Biochemist: What is the target, and where does the binder sit?

Structural biologist: It is YbeY, an endoribonuclease involved in ribosomal RNA maturation, from the PVC group of bacteria. Our nanobody is modelled against a site that combines helices, strands and loops.

Biochemist: The target sequence is: MKIQLHNPQTKHPLNLPAIQQLATWLGAHIQSLQQPWGEITLLLTDDSGITHYNQQYFAKNQPTDVISFRHDPIPGEPNQLTGDLIINIQRAHQEGTQRGDRDFELAFYIAHGFDHLNGATDETPQKRNAMHRREKKWLQQANELNLTTQLFQSEH

The starting nanobody is: QVQLVESGGGLVQAGGSLRLSCAASGRTVSATLSGWFRQAPGKERDIVAAIRSLSGRTYYADSVKGRFTISRDNAKNTVYLQMNSLKPEDTAVYYCNAEYYKNPGVGSEKSWGQGTQVTVSS

Folding the sequences together gives this model.
């Protein structure tokens, strides 16, 4: 599996190597021999950028925290899934500041995106709770490995 | 509901060119995957080309590589197939296909056009 980062937003300096390490670790949790992943791209954007995608693909003129696109292989391509995660850094920074941990909030957005790429949905309370339990477990493990810290650069 | 409408088909001599268009109507949203398929009489519908909207990555069947080019105009919600160096074996009904997501994290829906005839005479 290959993880590609694209960071067009300029509102909050990011530690891209740290984000790469976290995303690679999370990607290993969705990799399967029966349905392998080829490439996943993380687009690190802001309210304005994610609203563009939300409007373009879902007709919703509003920001959100994460958008996930799971792509099945095209006939003739290698039998590998690909995906795009659109991550709202601005919202993660804002909500993380209110909750007292900006790095953990961003880590949660990324984990939630990978959980959706893996096929999880949140259309019922039971499915939402199952997603939250799995993502919490992943993030507890990642935190023990110091993968959920210093995702934002120091503002000093 | 998305309706896909193909245009640009017709009769052309071998070695000629055609440009097919597939316009989406009834929705303002973009497809995440768009493609062209073709079906000759008595044969199965086969993929010709595909394009992913987000990455711009393309696929071509071996029989059309180097002769056909798929492209997309996201602002117009339109997919094109430029067909050059046409051969009699390219004669078929050409269908466009598109996939749309209902909501983030929910599976995609596929839509098909009604088809446009391409006839290549020798």
């Amino acid at each position: 599996m290959k993880i590609q980062l694209h960071n067009p937003q300029t509102k909050h300096p990011l530690n891209l190597p740290a984000i790469q390490q976290l995303a690679t670790w999370l990607g290993a949790h969705i990799q399967s021999l029966q349905q392998p992943w080829g490439e996943i791209t993380l687009l690190l954007t802001d309210d304005s950028g994610i609203t563009h995608y939300n409007q373009q693909y879902f007709a919703k003129n509003q920001p959100t925290d994460v958008i996930s696109f799971r792509h099945d292989p095209i006939p003739g391509e290698p039998n590998q899934l690909t995906g795009d995660l659109i991550i709202n850094i601005q919202r993660a920074h804002q909500e993380g500041t209110q909750r007292g941990d900006r790095d953990f909030e961003l880590a949660f957005y990324i984990a939630h995106g990978f959980d959706h790429l893996n096929g999880a949905t949140d259309e019922t309370p039971q499915k939402r709770n199952a997603m939250h339990r799995r993502e919490k477990k992943w993030l507890q493990q990642a935190n023990e490995l110091n993968l959920t810290t210093q995702l934002f650069q120091s503002e000093h | 509901q998305v309706q896909l409408v193909e245009s640009g088909g017709g009769l052309v001599q071998a070695g000629g060119s055609l440009r097919l268009s597939c316009a989406a109507s009834g929705r303002t949203v973009s497809a995440t995957l768009s493609g062209w398929f073709r079906q000759a009489p008595g044969k199965e519908r086969d993929i010709v080309a595909a394009i992913r909207s987000l990455s711009g990555r393309t696929y071509y069947a071996d029989s059309v590589k180097g002769r056909f080019t798929i492209s997309r105009d996201n602002a117009k919600n339109t997919v094109y197939l430029q067909m050059n160096s046409l051969k009699p074996e390219d004669t078929a009904v050409y269908y466009c296909n598109a996939e749309y997501y209902k909501n983030p994290g929910v599976g995609s829906e596929k839509s098909w056009g009604q088809g446009t005839q391409v006839t290549v005479s020798s």

Structural biologist: Numbering runs sequentially along each chain, without an antibody scheme. The structures, and whether each change helps or hurts binding, are computed and have not been checked by measurement. Each trial mutates the incumbent, the best nanobody so far, and is compared with it.

Biochemist: What does p.Leu54Tyr + p.Tyr101Met do?

Structural biologist: It is predicted to be very harmful, leaving no reliable pose. In the incumbent, CDR2's Leu54 nestles among target Tyr53, Tyr57, Phe69 and Asp84, while CDR3's Tyr101 lies against target Phe58 and hydrogen-bonds to the Arg70 backbone. Either mutation could be responsible.

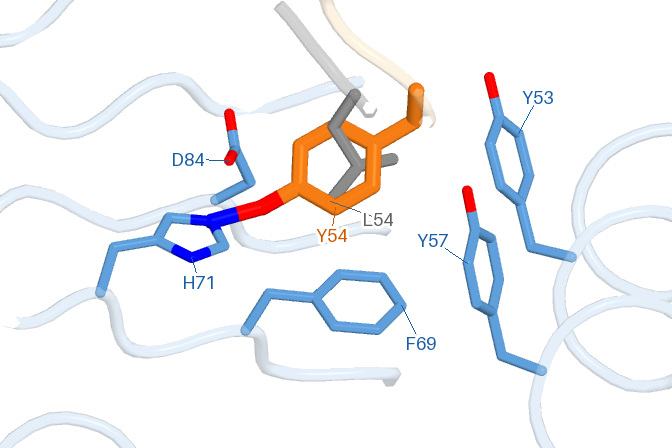
p.Leu54Tyr near target Tyr53, Tyr57, Phe69 and Asp84, with the old side chain gray, the new orange and target residues blue. Dashes in these pictures mark polar contacts in a single prediction; the text counts only contacts that most of the models share.

Biochemist: And p.Val29Leu + p.Arg52Asn + p.Leu54Arg?

Structural biologist: That comes out far behind in the prediction, with no trustworthy pose. CDR1's Val29 normally touches target Tyr57, Phe58 and Ala59, and CDR2's Arg52 forms a salt bridge with target Glu77. Asparagine lacks that charge, and arginine at 54 may sit poorly among aromatics.

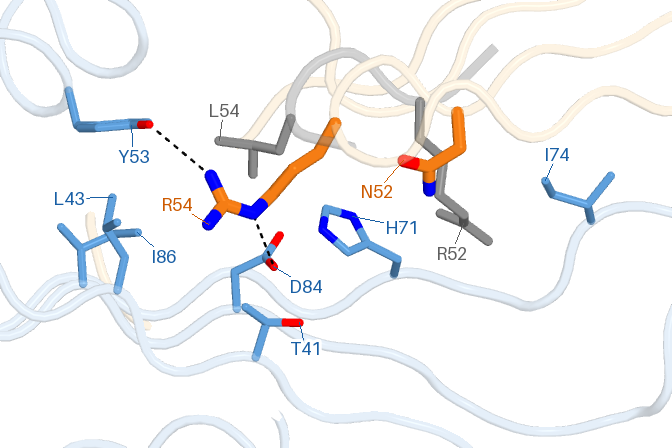
p.Leu54Arg and p.Arg52Asn near target Tyr53, His71, Ile74 and Asp84.

Biochemist: What about p.Thr28Ser + p.Tyr59Ser?

Structural biologist: The pair is expected to reduce affinity. CDR1's position 28 only grazes target Ala59 either way. CDR2's Tyr59 covers target Ile74 and Gly76; serine keeps Ile74, reaches Glu77 and hydrogen-bonds to the Pro75 backbone, but perhaps cannot replace the ring's broad surface.

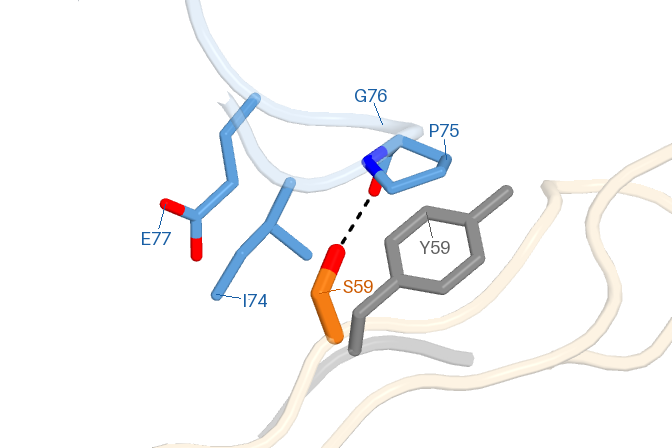
p.Tyr59Ser beside the target loop from Ile74 to Glu77.

Biochemist: How does p.Thr32Leu fare?

Structural biologist: It is predicted to be harmless, without a gain, so the incumbent stays. Both side chains at this CDR1 position rest against target Tyr57 and Phe69.

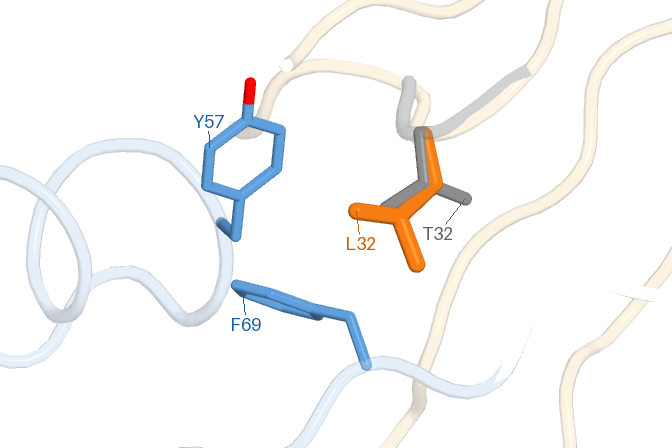
p.Thr32Leu beside target Tyr57 and Phe69.

Biochemist: And p.Arg57Lys + p.Lys102Val?

Structural biologist: This comes out ahead in the prediction and becomes the incumbent. Lysine in CDR2 preserves arginine's salt bridge to target Glu39, and CDR3's position 102 still only brushes target Phe58. The contacts don't explain the gain.

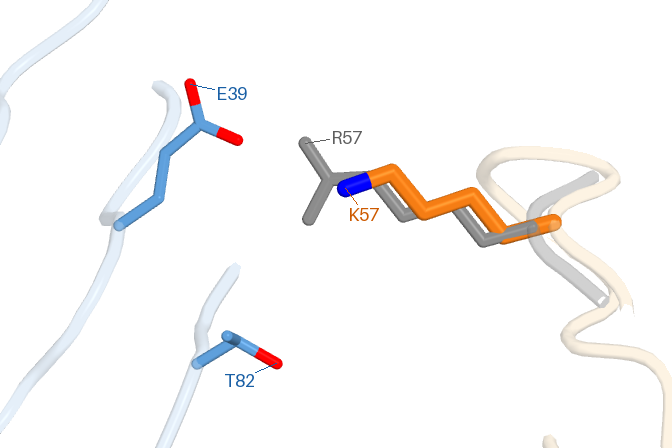
p.Arg57Lys near target Glu39 and Thr82.

Biochemist: What happens with p.Leu33Thr?

Structural biologist: Affinity is expected to stay about level, and the mutation is not kept. CDR1's Leu33 leans on target Ile74, whereas threonine just skims target His71. The salt bridge from binder Lys57 also disappears, so neither contact seems essential.

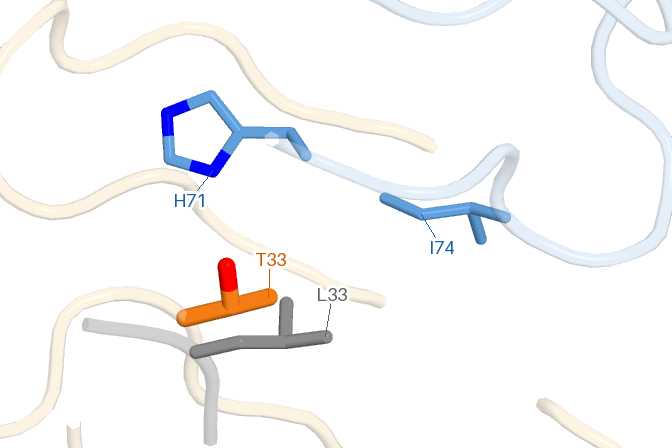
p.Leu33Thr near target His71 and Ile74.

Biochemist: What of p.Ala31Ile + p.Thr32Tyr + p.Pro104Gly?

Structural biologist: Together they are predicted to be severely harmful, and no dependable pose emerges. Larger residues at CDR1 positions 31 and 32 may crowd target Tyr57, while glycine may loosen CDR3 where Pro104 meets target His116.

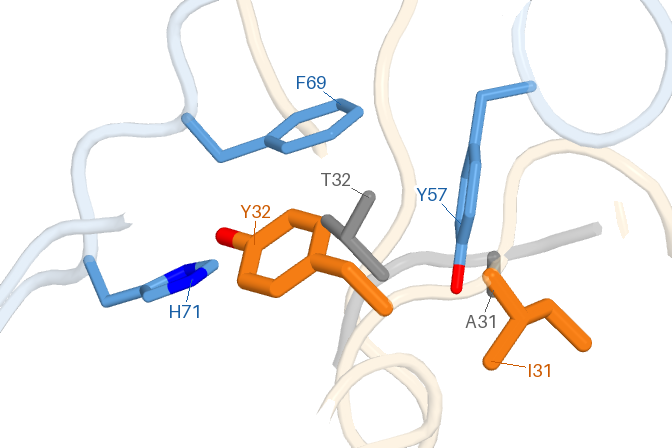
p.Thr32Tyr and p.Ala31Ile near target Tyr57, Phe69 and His71.

Biochemist: And p.Leu54Trp + p.Lys57His + p.Tyr101Ile?

Structural biologist: These are expected to reduce affinity sharply. Binder Trp54 reaches target Leu43 and hydrogen-bonds to Asp84, but leaves Tyr57 and Phe69. Binder His57 trades the Glu39 salt bridge for a hydrogen bond to target Glu77, and Ile101 loses target Arg70. The new hydrogen bonds apparently fail to compensate.

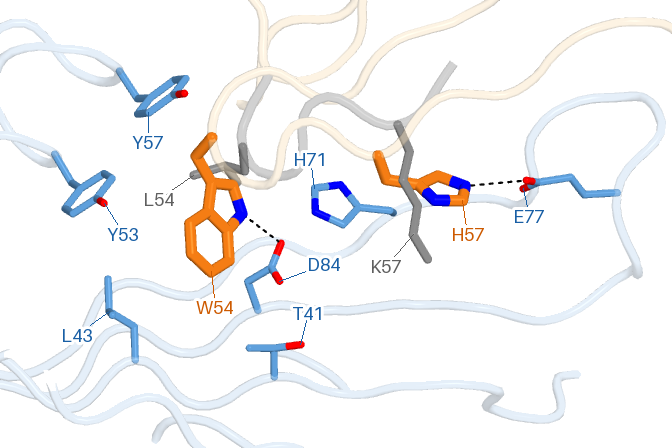
p.Leu54Trp and p.Lys57His near target Leu43, Tyr57, Glu77 and Asp84.

Biochemist: How about p.Val29Arg + p.Leu54Ser + p.Tyr101Asn?

Structural biologist: It falls far behind in the prediction, without a convincing pose. All three positions normally contact the target's aromatic rings, which these more polar replacements probably suit poorly.

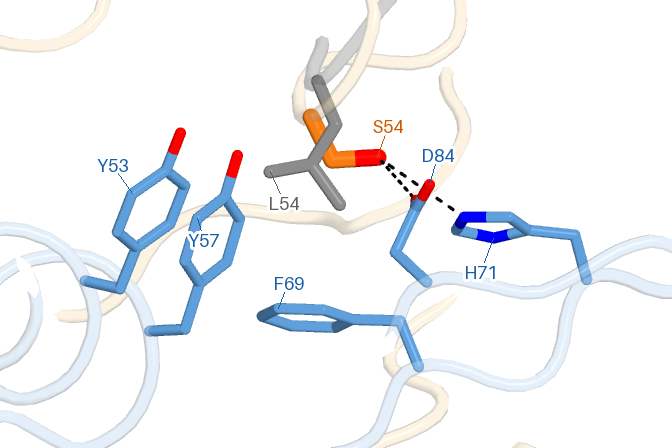
p.Leu54Ser near target Tyr53, Tyr57 and Phe69.

Biochemist: What does p.Leu54Val do alone?

Structural biologist: It is predicted to be harmful. Valine keeps target Tyr57, Phe69 and Asp84 but loses Tyr53. It is hydrophobic like leucine, yet seems too short to fill the space.

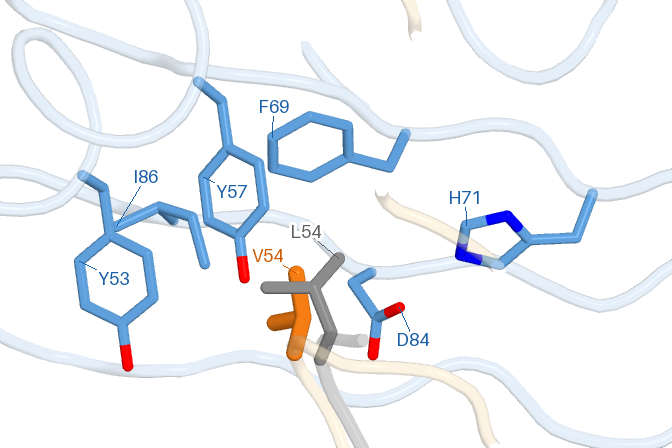
p.Leu54Val among target Tyr53, Tyr57, Phe69 and Asp84.

Biochemist: And p.Ser30Ile + p.Tyr101Met?

Structural biologist: The prediction is about even, so the incumbent stands. CDR1's Ile30 loses serine's side-chain hydrogen bond to target Gln56 but retains the backbone one. Met101 keeps target Phe58 and Phe69 while giving up Arg70. Since methionine is tolerated here, p.Leu54Tyr looks the likelier culprit in the first trial.

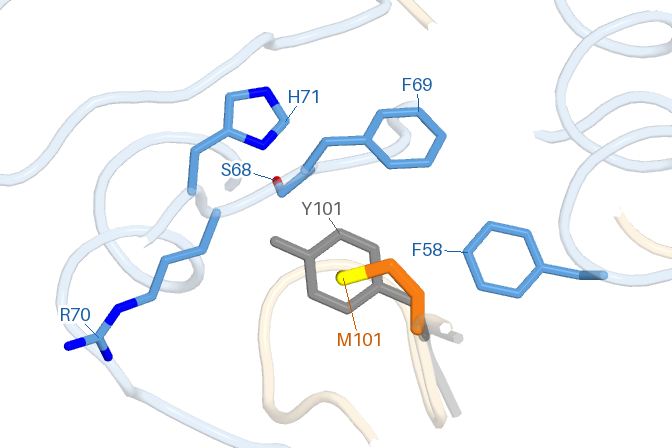
p.Tyr101Met beside target Phe58, Phe69 and Arg70.

Biochemist: What about p.Val29His + p.Arg52Asn + p.Leu54Trp?

Structural biologist: A large drop in affinity is expected, and the pose is uncertain. Bulkier rings replace binder Val29 and Leu54, and Arg52's charge toward target Glu77 is gone. Their effects cannot be separated.

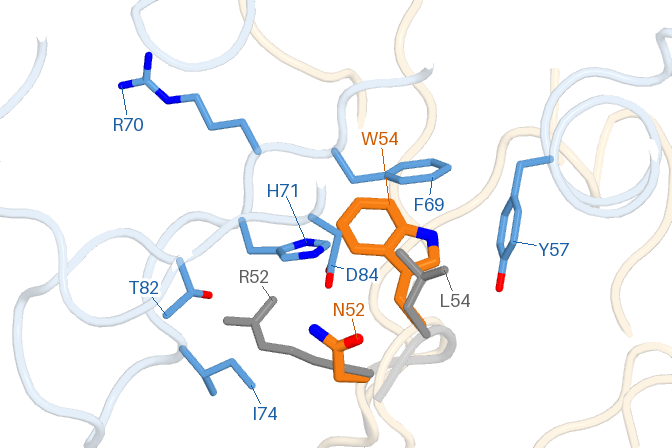
p.Leu54Trp and p.Arg52Asn, laid onto the earlier design's pose, near target Tyr57, Phe69, His71 and Ile74.

Biochemist: And p.Leu54Ala?

Structural biologist: This mutation alone is predicted to be very harmful, with no credible pose remaining. A methyl group presumably leaves a gap among target Tyr53, Tyr57 and Phe69. The decline from leucine through valine to alanine suggests that filling this hollow anchors the binder.

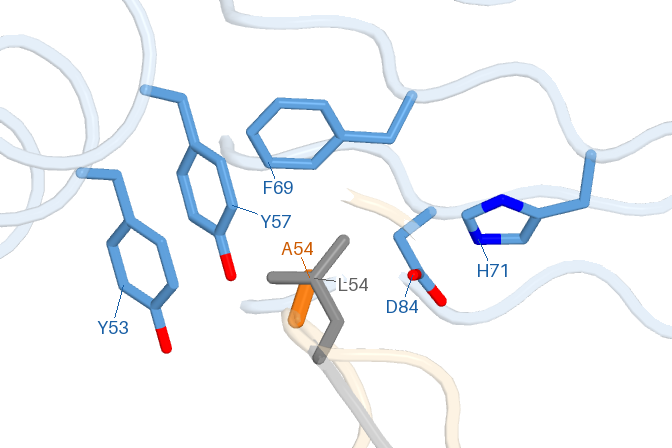
p.Leu54Ala near target Tyr53, Tyr57 and Phe69.

Biochemist: How does p.Val29Met do?

Structural biologist: It comes out behind in the prediction. Methionine keeps target Tyr57 and Phe58 but loses Ala59, and binder Arg52 slips off target Ile74. Compact valine may simply fit better than a long, flexible chain.

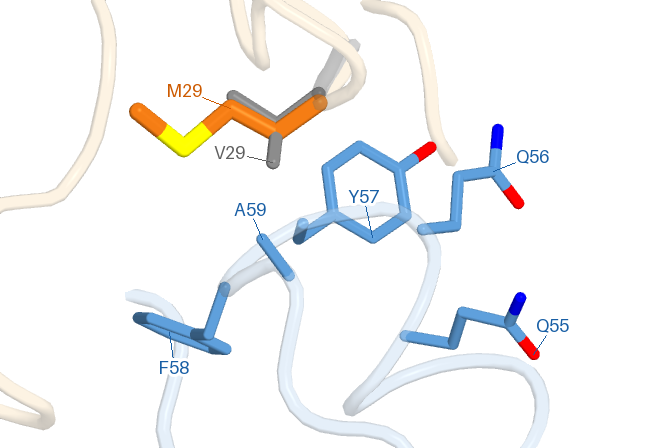
p.Val29Met beside target Tyr57, Phe58 and Ala59.

Biochemist: What of p.Val102Ala + p.Pro104Lys?

Structural biologist: Lower affinity is expected. Binder Ala102 has no lasting target contact, and Lys104 exchanges proline's contact with target His116 for glancing ones with Thr64 and Ser68. Proline's rigidity may matter too, though this pair cannot establish that.

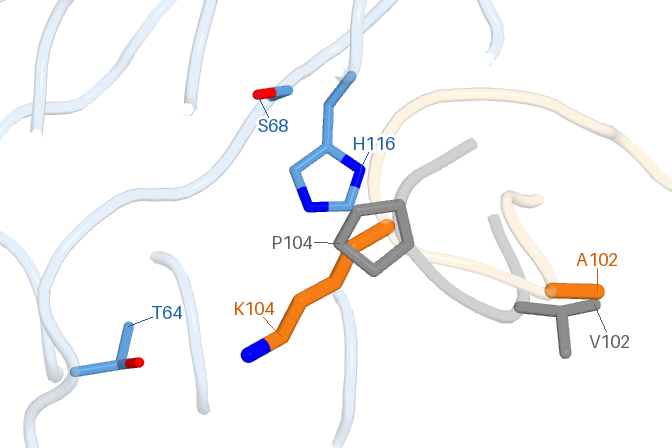
p.Pro104Lys and p.Val102Ala near target Thr64, Ser68 and His116.

Biochemist: And p.Ser53Tyr?

Structural biologist: It is predicted to be helpful and gives a new incumbent. This CDR2 serine touches and hydrogen-bonds to target Tyr57; tyrosine drops the bond but stays against the ring. Aromatic packing plausibly outweighs that loss, even as binder Ala50 and Arg52 release target Ile74.

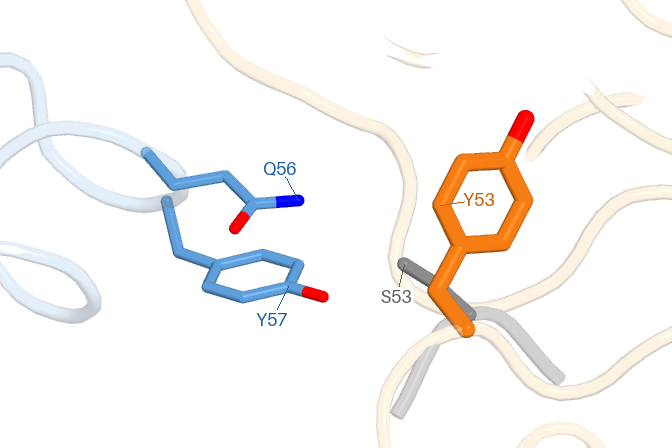
p.Ser53Tyr beside target Gln56 and Tyr57.

Biochemist: What does p.Leu33Thr + p.Lys57Tyr + p.Asn103Gly do?

Structural biologist: The set is expected to enhance affinity, and all three are carried forward. Binder Tyr57 abandons the Glu39 salt bridge to lie on target Ile74 and Glu77, hydrogen-bonding to the latter. Thr33 again leaves target Ile74, and CDR3's Gly103 gives up a faint touch on target Thr121. Elsewhere, framework Phe37 gains target Pro75, while binder Arg52 loses its salt bridge. Better coverage of the target loop is a plausible explanation, but no single mutation can take the credit.

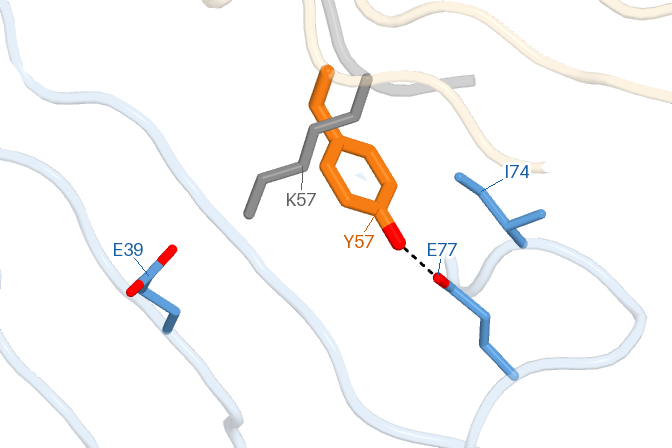
p.Lys57Tyr near target Glu39, Ile74 and Glu77.

Biochemist: And p.Tyr59Thr?

Structural biologist: That is predicted to be harmful. Threonine gains a hydrogen bond to target Glu77 but loses Gly76, and binder Pro104 loses its backbone hydrogen bond to target Arg70. As with serine earlier, a small polar residue seems a poor substitute for the ring.

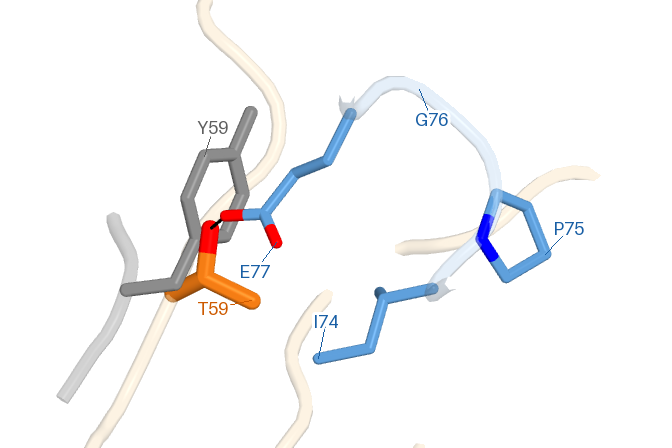
p.Tyr59Thr beside target Ile74, Pro75, Gly76 and Glu77.

Biochemist: Which design is best overall?

Structural biologist: The one carrying p.Leu33Thr + p.Ser53Tyr + p.Arg57Tyr + p.Lys102Val + p.Asn103Gly. It comes out far ahead of the start in the prediction, with a confidently modelled interface.

Its sequence is: QVQLVESGGGLVQAGGSLRLSCAASGRTVSATTSGWFRQAPGKERDIVAAIRYLSGYTYYADSVKGRFTISRDNAKNTVYLQMNSLKPEDTAVYYCNAEYYVGPGVGSEKSWGQGTQVTVSS

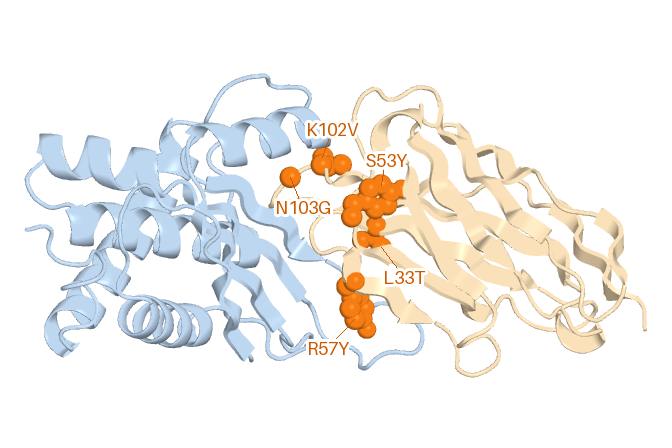
The final complex, with the target pale blue, the binder pale orange and side chains that differ from the start as orange spheres.

Biochemist: So what does this target want from a binder?

Structural biologist: The predictions favor well-fitted hydrophobic and aromatic side chains. Above all they favor binder Leu54, which ends up against target Tyr53, Asp84 and Ile86. Around target Tyr57 they favor a compact Val29 and an aromatic residue at binder position 53. Along the target's Ile74 to Glu77 loop they favor Tyr59 and, less certainly, binder Tyr57. Binder Arg52, by target His71, and Pro104, by target His116, look worth keeping, though neither is changed alone. Binder positions 30, 32, 33 and 101 tolerate some substitutions, and the starting salt bridges appear dispensable.

They argue against shrinking Leu54, lengthening Val29 or trading the Tyr59 ring for a small hydrogen-bonding side chain. Bulky or polar replacements at 54 also fare badly, though these appear only alongside other mutations.